# Changing a minibinder against a DUF3168 domain-containing protein

Target sequence: MIEIHLNTRLAPLVDGRLYPGVAPEGAAKPYLVYTVVSQPQSFTLSGPDGGGDANVQVTCWSDDHVEALQTAQALLEEATRSGAEGFGCAGAQRVPDDHDAGLYGIGWEFTLTPLE

Starting binder: NSESNEAFYRRNAPLVEAYKDLTDAFNAAVAAIDEREARRVWRILMYYQRPYYRYLREKRRREAAA

Predicted complex (target, then binder):
Amino acid sequence: MIEIHLNTRLAPLVDGRLYPGVAPEGAAKPYLVYTVVSQPQSFTLSGPDGGGDANVQVTCWSDDHVEALQTAQALLEEATRSGAEGFGCAGAQRVPDDHDAGLYGIGWEFTLTPLE
Amino acid sequence: NSESNEAFYRRNAPLVEAYKDLTDAFNAAVAAIDEREARRVWRILMYYQRPYYRYLREKRRREAAA
Repeated sequence: MIEIHLNTRLAPLVDGRLYPGVAPEGAAKPYLVYTVVSQPQSFTLSGPDGGGDANVQVTCWSDDHVEALQTAQALLEEATRSGAEGFGCAGAQRVPDDHDAGLYGIGWEFTLTPLE
Repeated sequence: NSESNEAFYRRNAPLVEAYKDLTDAFNAAVAAIDEREARRVWRILMYYQRPYYRYLREKRRREAAA
């Protein structure tokens, strides 16, 4: 389950404030939200359940713009760290910055390769 | 919409409580590396995410109008 690996790797950056999809109202800042944007079907002809990469968007939210930028940079560095457990990172693309409900959202779309 | 903000919050209080509890339960399960529990809670949490997002949008619309 990729969410367990995401938690192990990323939650320490934000003192455990990593949330799937939508953070609960009142969450302390900064926090991370992740969404599995796509899980492409297997590109192999051998089976339906390919071990293909997952496209995961992770966004850092904070009411302080500099804090959001710094946290998003730490997120990038950890997600792309060589030799780390759980998943490798085959690519990272910055998503457009967002501003919602007085919060700054700065995020990345990662292509993550599950590791056995 | 003629519904008061108090009635709106009262009507949605069970959803808000459930979403918080499910988010906490999911995060506890993933932190414990309890995949069975994490998958169980995940399925329930996904059922509530769209309603919760709609609640947040309406709440913010009402607060902006105040």

All structures and outcomes here are model predictions, and none has been checked by experiment.

## Step 1: A38L

Does A38L help, hurt or make no difference? It hurts predicted binding badly. The binder's A38, in helix 2, rests against target M1, and with leucine there the model cannot place the binder reliably. The likely reason is that a methyl group fits where a longer, branched side chain does not. The starting design remains the incumbent, the best so far.

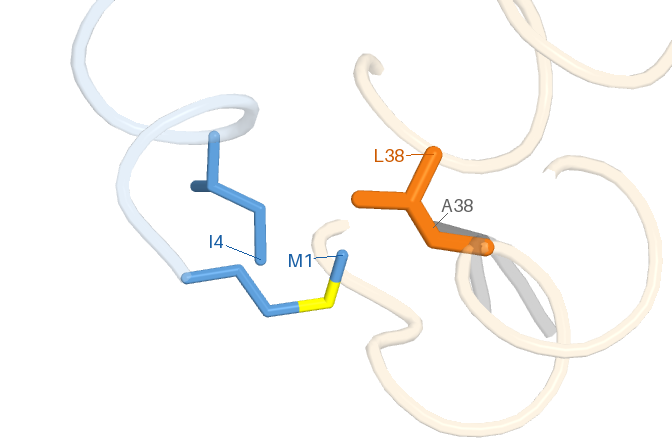
A38L beside target M1 and I4, with the old side chain in gray, the new one in orange and target residues in blue. Dashes in these pictures mark polar contacts in a single prediction; some don't hold up in repeat predictions, and the text doesn't count them.

## Step 2: Y52V

Would you agree that Y52V improves on the incumbent? Disagree; it is predicted to bind far worse. Binder Y52, in helix 2, lies against target V22 and P24 and hydrogen bonds to the backbone of E25. The variant has no dependable binding mode, probably because valine has neither the ring to cover that loop nor a hydroxyl to bond with it. Tyrosine stays.

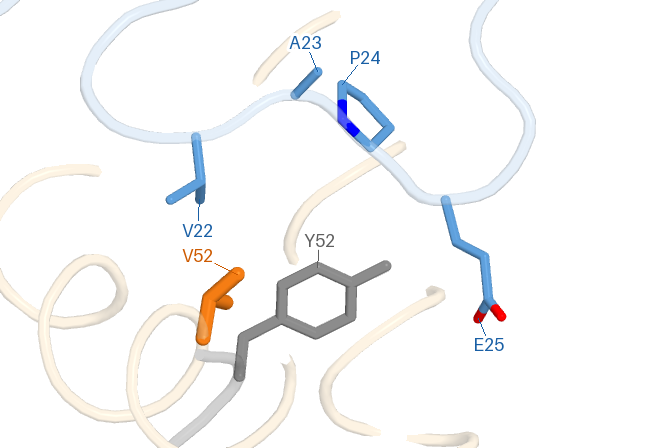
Y52V with target V22, A23, P24 and E25.

## Step 3: P51L

What does P51L do to predicted affinity? It raises it greatly. Neither proline nor leucine at this helix 2 position keeps steady contact with the target, so the effect appears indirect. Proline interrupts a helix's backbone hydrogen bonding, and leucine may let the helix present its neighbors better.

Contacts shift along helix 1. Binder Y19 gains a hydrogen bond to the target's P20 backbone, K20 reaches target P24, and F26 trades target P20 for I4. Binder T23 leaves target P24, and N27 loses its bond to the target's L18 backbone. The P51L variant becomes the incumbent.

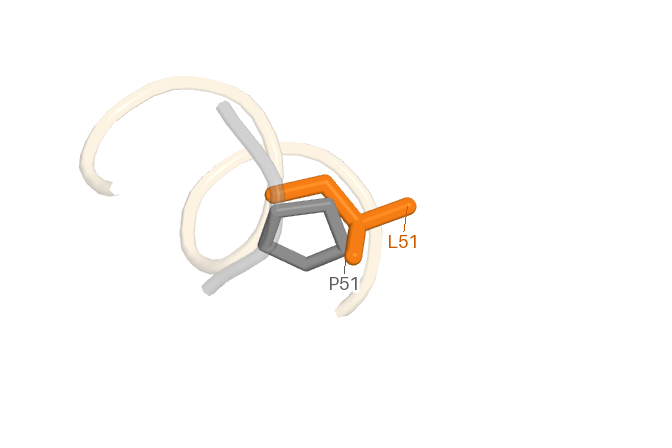
P51L, with the old binder laid onto the new pose and no target residue near enough to draw.

## Step 4: F26T

Is F26T helpful, harmful or neutral? Very harmful, by prediction. In the incumbent, the F26 ring on helix 1 spans target M1, E3, I4 and N7. With threonine, the model finds no convincing complex. A short, polar side chain presumably cannot cover so broad a patch, and phenylalanine is kept.

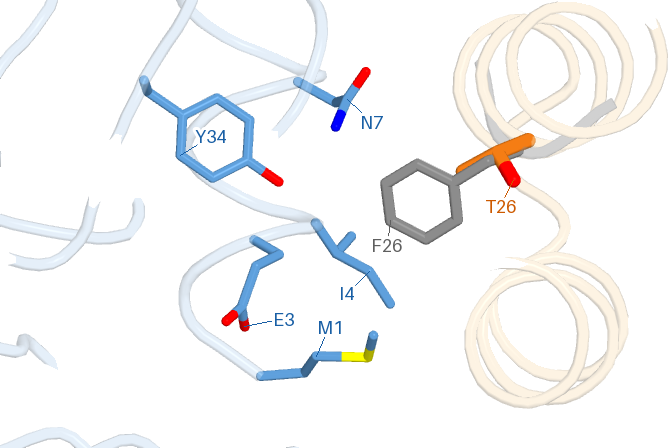
F26T with target M1, E3, I4, N7 and Y34.

## Step 5: N27H/Y52A/L56I

Someone claims that N27H/Y52A/L56I beats the incumbent. Do you agree? Disagree; computed binding is much weaker. Binder N27 hydrogen bonds to target N7 and the G16 backbone, Y52 covers the target's V22 to E25 loop, and L56 only grazes target V22. The variant's placement is uncertain. Losing the tyrosine is a plausible cause, given step 2, but the three changes cannot be separated. None is kept.

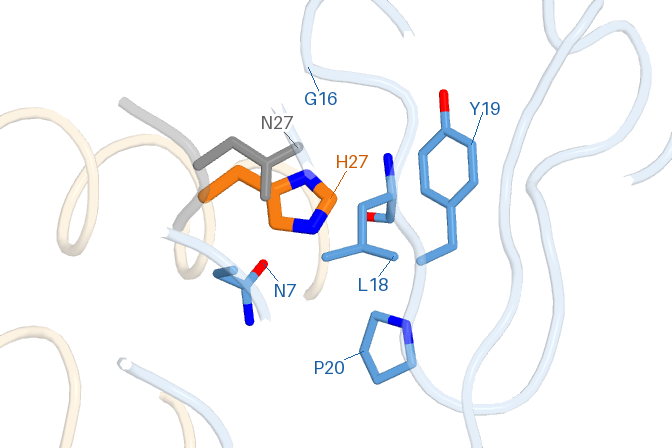
N27H with target N7, G16, L18, Y19 and P20.

## Step 6: V16P/R39E/K59R

How does V16P/R39E/K59R affect affinity? It lowers predicted affinity sharply. Binder V16 sits against target E25, which proline only brushes. Position 39 still touches target M1 despite its reversed charge, and R59 keeps the salt bridge that K59 makes with target E25. Binder Y55 loses both its hydrogen bond and its packing with E25, while Q49 gains contact with target V22.

Proline may distort helix 1 and loosen the hold on E25, although no change is tested alone. The incumbent stands.

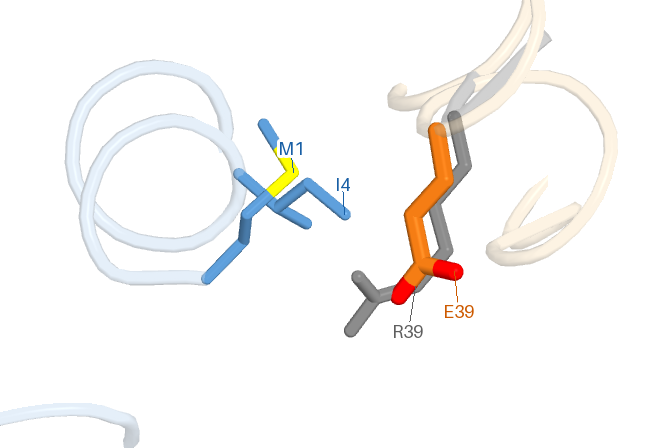
R39E with target M1 and I4.

## Step 7: L45I

Should L45I be rated a help, a harm or neither? A large harm, in the model. Both side chains at this helix 2 position make only glancing contact with target P20, and binder W42 even gains a contact with target Y34. The contacts do not explain the loss. Isoleucine branches closer to the backbone and may fit the helix less well. Leucine stays.

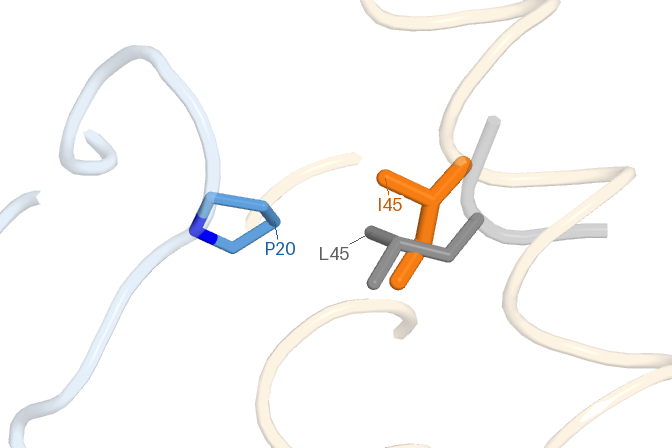
L45I with target P20.

## Step 8: F26Q/A38V/L56I

Is it fair to say that F26Q/A38V/L56I outperforms the incumbent? No; it is expected to bind far worse. Binder F26 covers target M1, E3, I4 and N7, A38 now nestles against target I4, and L56 skims target V22. No reliable complex emerges for the variant. Removing the ring at 26 and enlarging 38 each echo an earlier loss, so either or both could be responsible. All three changes are dropped.

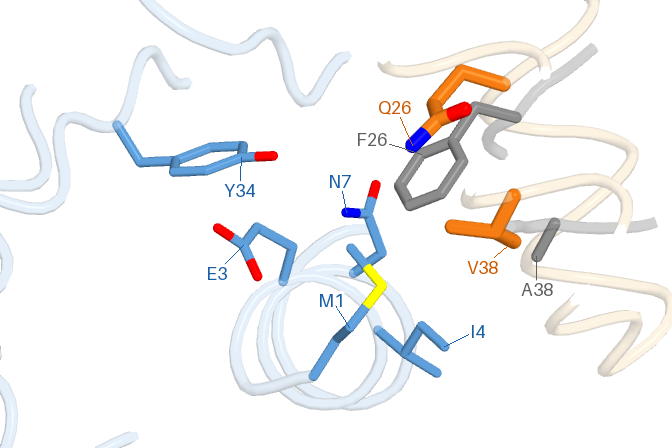
F26Q and A38V with target M1, E3, I4, N7 and Y34.

## Step 9: Q49R

What happens to affinity with Q49R? Predicted affinity rises. Binder Q49, in helix 2, hydrogen bonds to the backbone of target P20. Arginine preserves that bond and also lies against target V22. Nearby, binder L45 settles onto target P20, and Y52 gains a bond to the target's A23 backbone.

Arginine probably suits this loop because its tip can donate hydrogen bonds while its long stem meets a nonpolar side chain. The incumbent now carries P51L/Q49R.

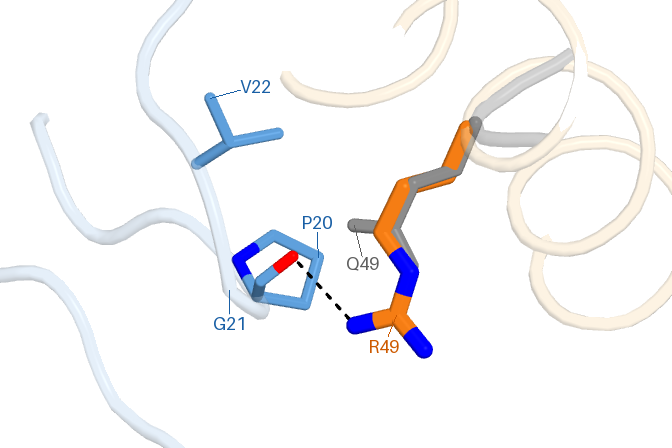
Q49R with target P20, G21 and V22.

## Step 10: W42R

Does W42R help, hurt or leave things level? It hurts predicted binding. Binder W42, in helix 2, contacts target M1, E3 and P20. Arginine keeps the first two and forms a salt bridge with E3, but loses P20. Binder F26 moves from target I4 and N7 to P20, and binder Y19 loses its bond to the P20 backbone. Binder N27 and I33 regain target L18 and I4, respectively.

The new charge pair apparently does not repay the loss of tryptophan's broad ring, and W42 stays.

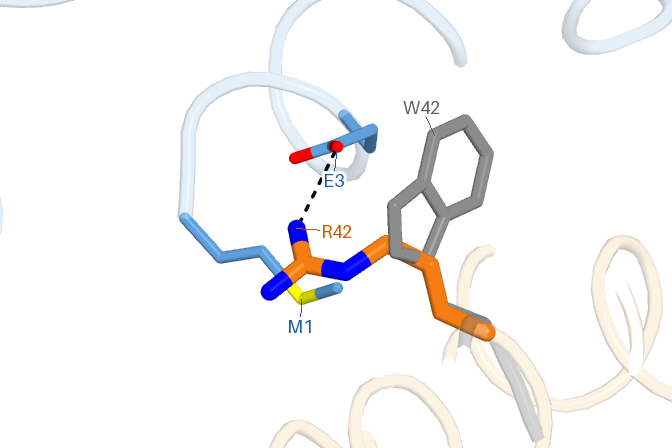
W42R with target M1 and E3, the old binder laid onto the new pose.

## Step 11: Y19Q

Agree or disagree that Y19Q makes a better binder than the incumbent? Disagree; modelled binding is far weaker. The binder's Y19, in helix 1, hydrogen bonds to the backbone at target P20 and V22 and leans on V22 and P24. Glutamine retains only a faint touch on V22. Binder F26, N27 and I33 shift as in step 10, and V30 loses target T8.

Glutamine can form hydrogen bonds, but it seems to lack the reach and flat surface needed here. The change is discarded.

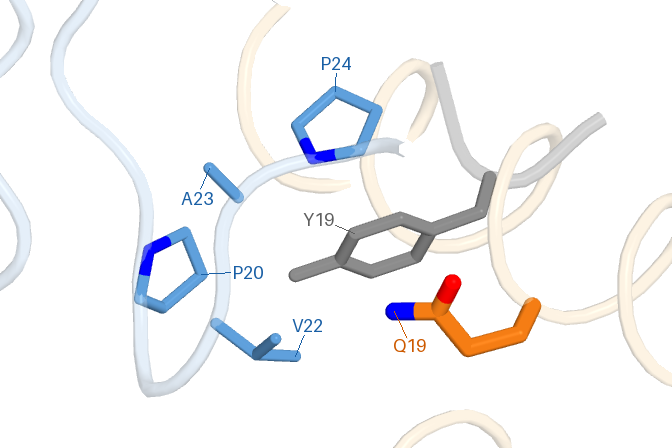
Binder Y19Q with target P20, V22, A23 and P24.

## Step 12: V30H/E35V/Y53F

Which way does V30H/E35V/Y53F move affinity? Steeply down, according to the prediction. Binder V30 contacts target I4, N7 and T8, and E35 touches target I4. Binder Y53 meets target V22 and hydrogen bonds to the G21 backbone, a bond that phenylalanine's side chain cannot make. The model cannot settle on a pose for the variant. A polar histidine may suit the I4 surface poorly, but the cause is unresolved. The incumbent holds.

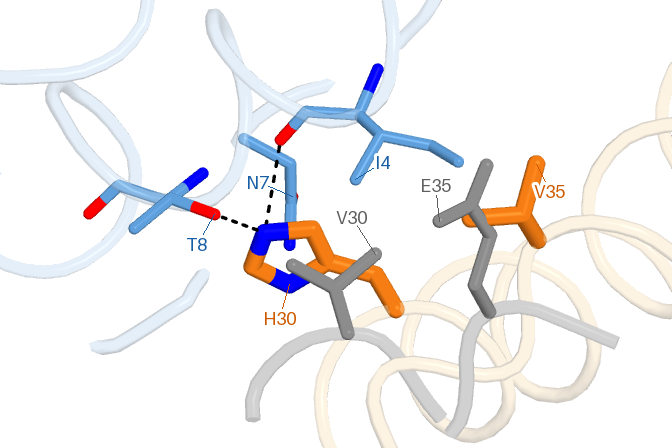
V30H and E35V with target I4, N7 and T8.

## Step 13: Y19L

Is Y19L a gain, a loss or a draw? A heavy predicted loss. Leucine offers a nonpolar surface to target V22 and P24, but cannot reproduce the tyrosine's hydrogen bonds to the P20 and V22 backbone. The resulting complex is too uncertain to interpret. Together with step 11, this suggests that binder position 19 needs both ring and hydroxyl, and tyrosine is retained.

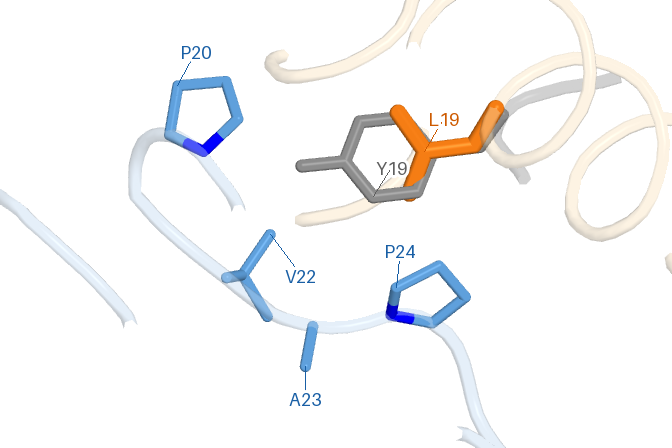
Binder Y19L with target P20, V22, A23 and P24.

## Step 14: L45F

Would you accept the claim that L45F binds better than the incumbent? No; it is predicted to bind much worse. Binder L45 now rests on target P20, and with phenylalanine the model finds no trustworthy arrangement. Since isoleucine also does badly at the same size as leucine, shape probably matters here as well as bulk. L45 remains.

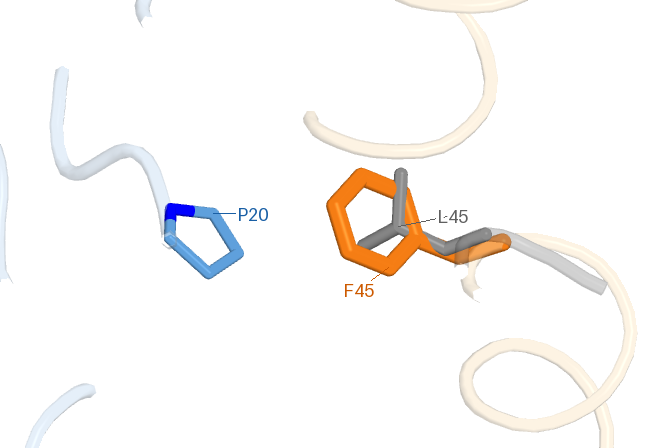
L45F with target P20.

## Step 15: Y19I/E35F/M46L

What does Y19I/E35F/M46L do to affinity? It greatly reduces computed affinity. Binder Y19 bonds to and covers the target's P20 to P24 loop, E35 touches target I4, and M46 lies on target P20. The variant has no well-defined position on the target. Replacing the tyrosine could be enough, as in steps 11 and 13, so little can be learned about the other two changes. None is carried forward.

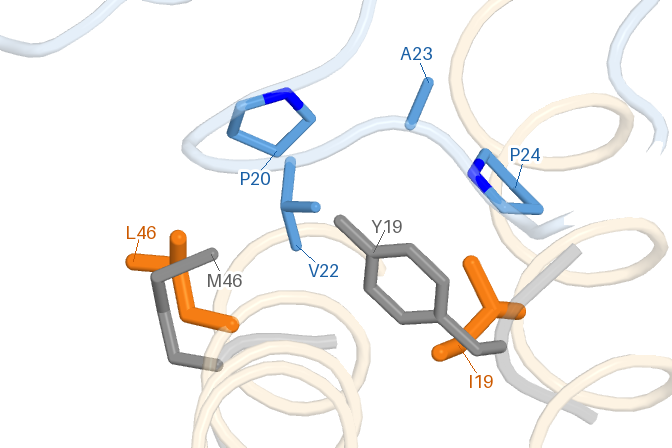
Binder Y19I and M46L with target P20, V22, A23 and P24.

## Step 16: N12E/V30L/Y53L

Does N12E/V30L/Y53L help, hurt or change nothing? It helps predicted binding. Binder position 12 has no steady target contact before or after. At 30, leucine keeps target I4 and N7 and exchanges T8 for E3. At 53, leucine keeps target V22 but gives up the bond to G21, so that bond appears dispensable in this combination.

Binder Y19 loses its bond to target P20, while F26, N27 and I33 shift as in step 10. That step is a loss, so these shifts alone do not explain the gain. The longer L30 may fit the target's helix better, but no single change can be credited. All three are kept.

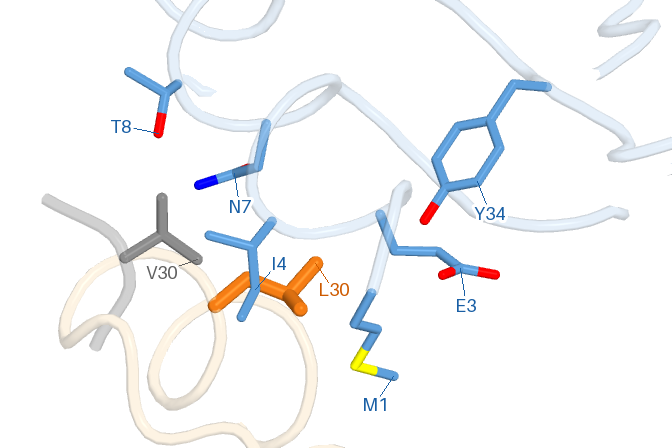
V30L with target M1, E3, I4, N7, T8 and Y34.

## What this target wants from a binder

The best design overall is the starting binder with N12E/V30L/Q49R/P51L/Y53L. It is predicted to bind far better than the start, with a confidently modelled interface.

Final binder: NSESNEAFYRREAPLVEAYKDLTDAFNAALAAIDEREARRVWRILMYYRRLYLRYLREKRRREAAA

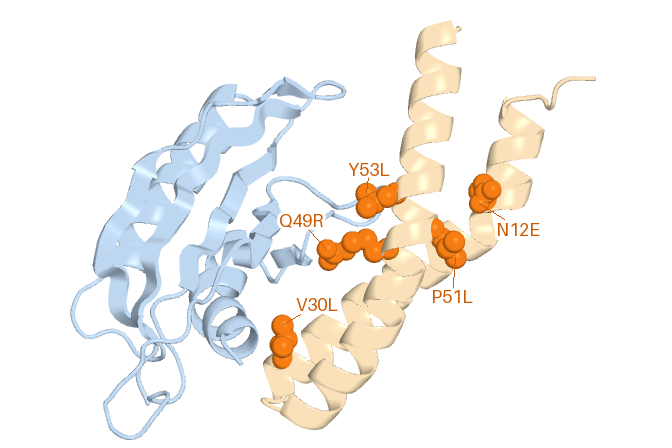
The whole final complex, with the target in pale blue, the binder in pale orange and side chains that differ from the start as orange spheres.

Along the target's P20 to E25 loop, the predictions favor side chains that combine nonpolar contact with hydrogen bonds to the backbone: tyrosines at binder 19 and 52 and arginine at 49. Leucines at 45 and 53 are favored alongside them. At the edge, binder Y55 and K59 engage target E25 and R60 pairs with target D100, though none of these three is tested alone.

Around target M1, E3, I4 and N7 and the adjacent P20, the predictions favor aromatic rings at binder 26 and 42 and a small alanine at 38, with leucine fitting at 30. Behind the interface, they prefer leucine to proline at 51.

They argue against replacing either key tyrosine, shrinking F26, enlarging A38, reshaping L45, or trading the W42 ring for a salt bridge.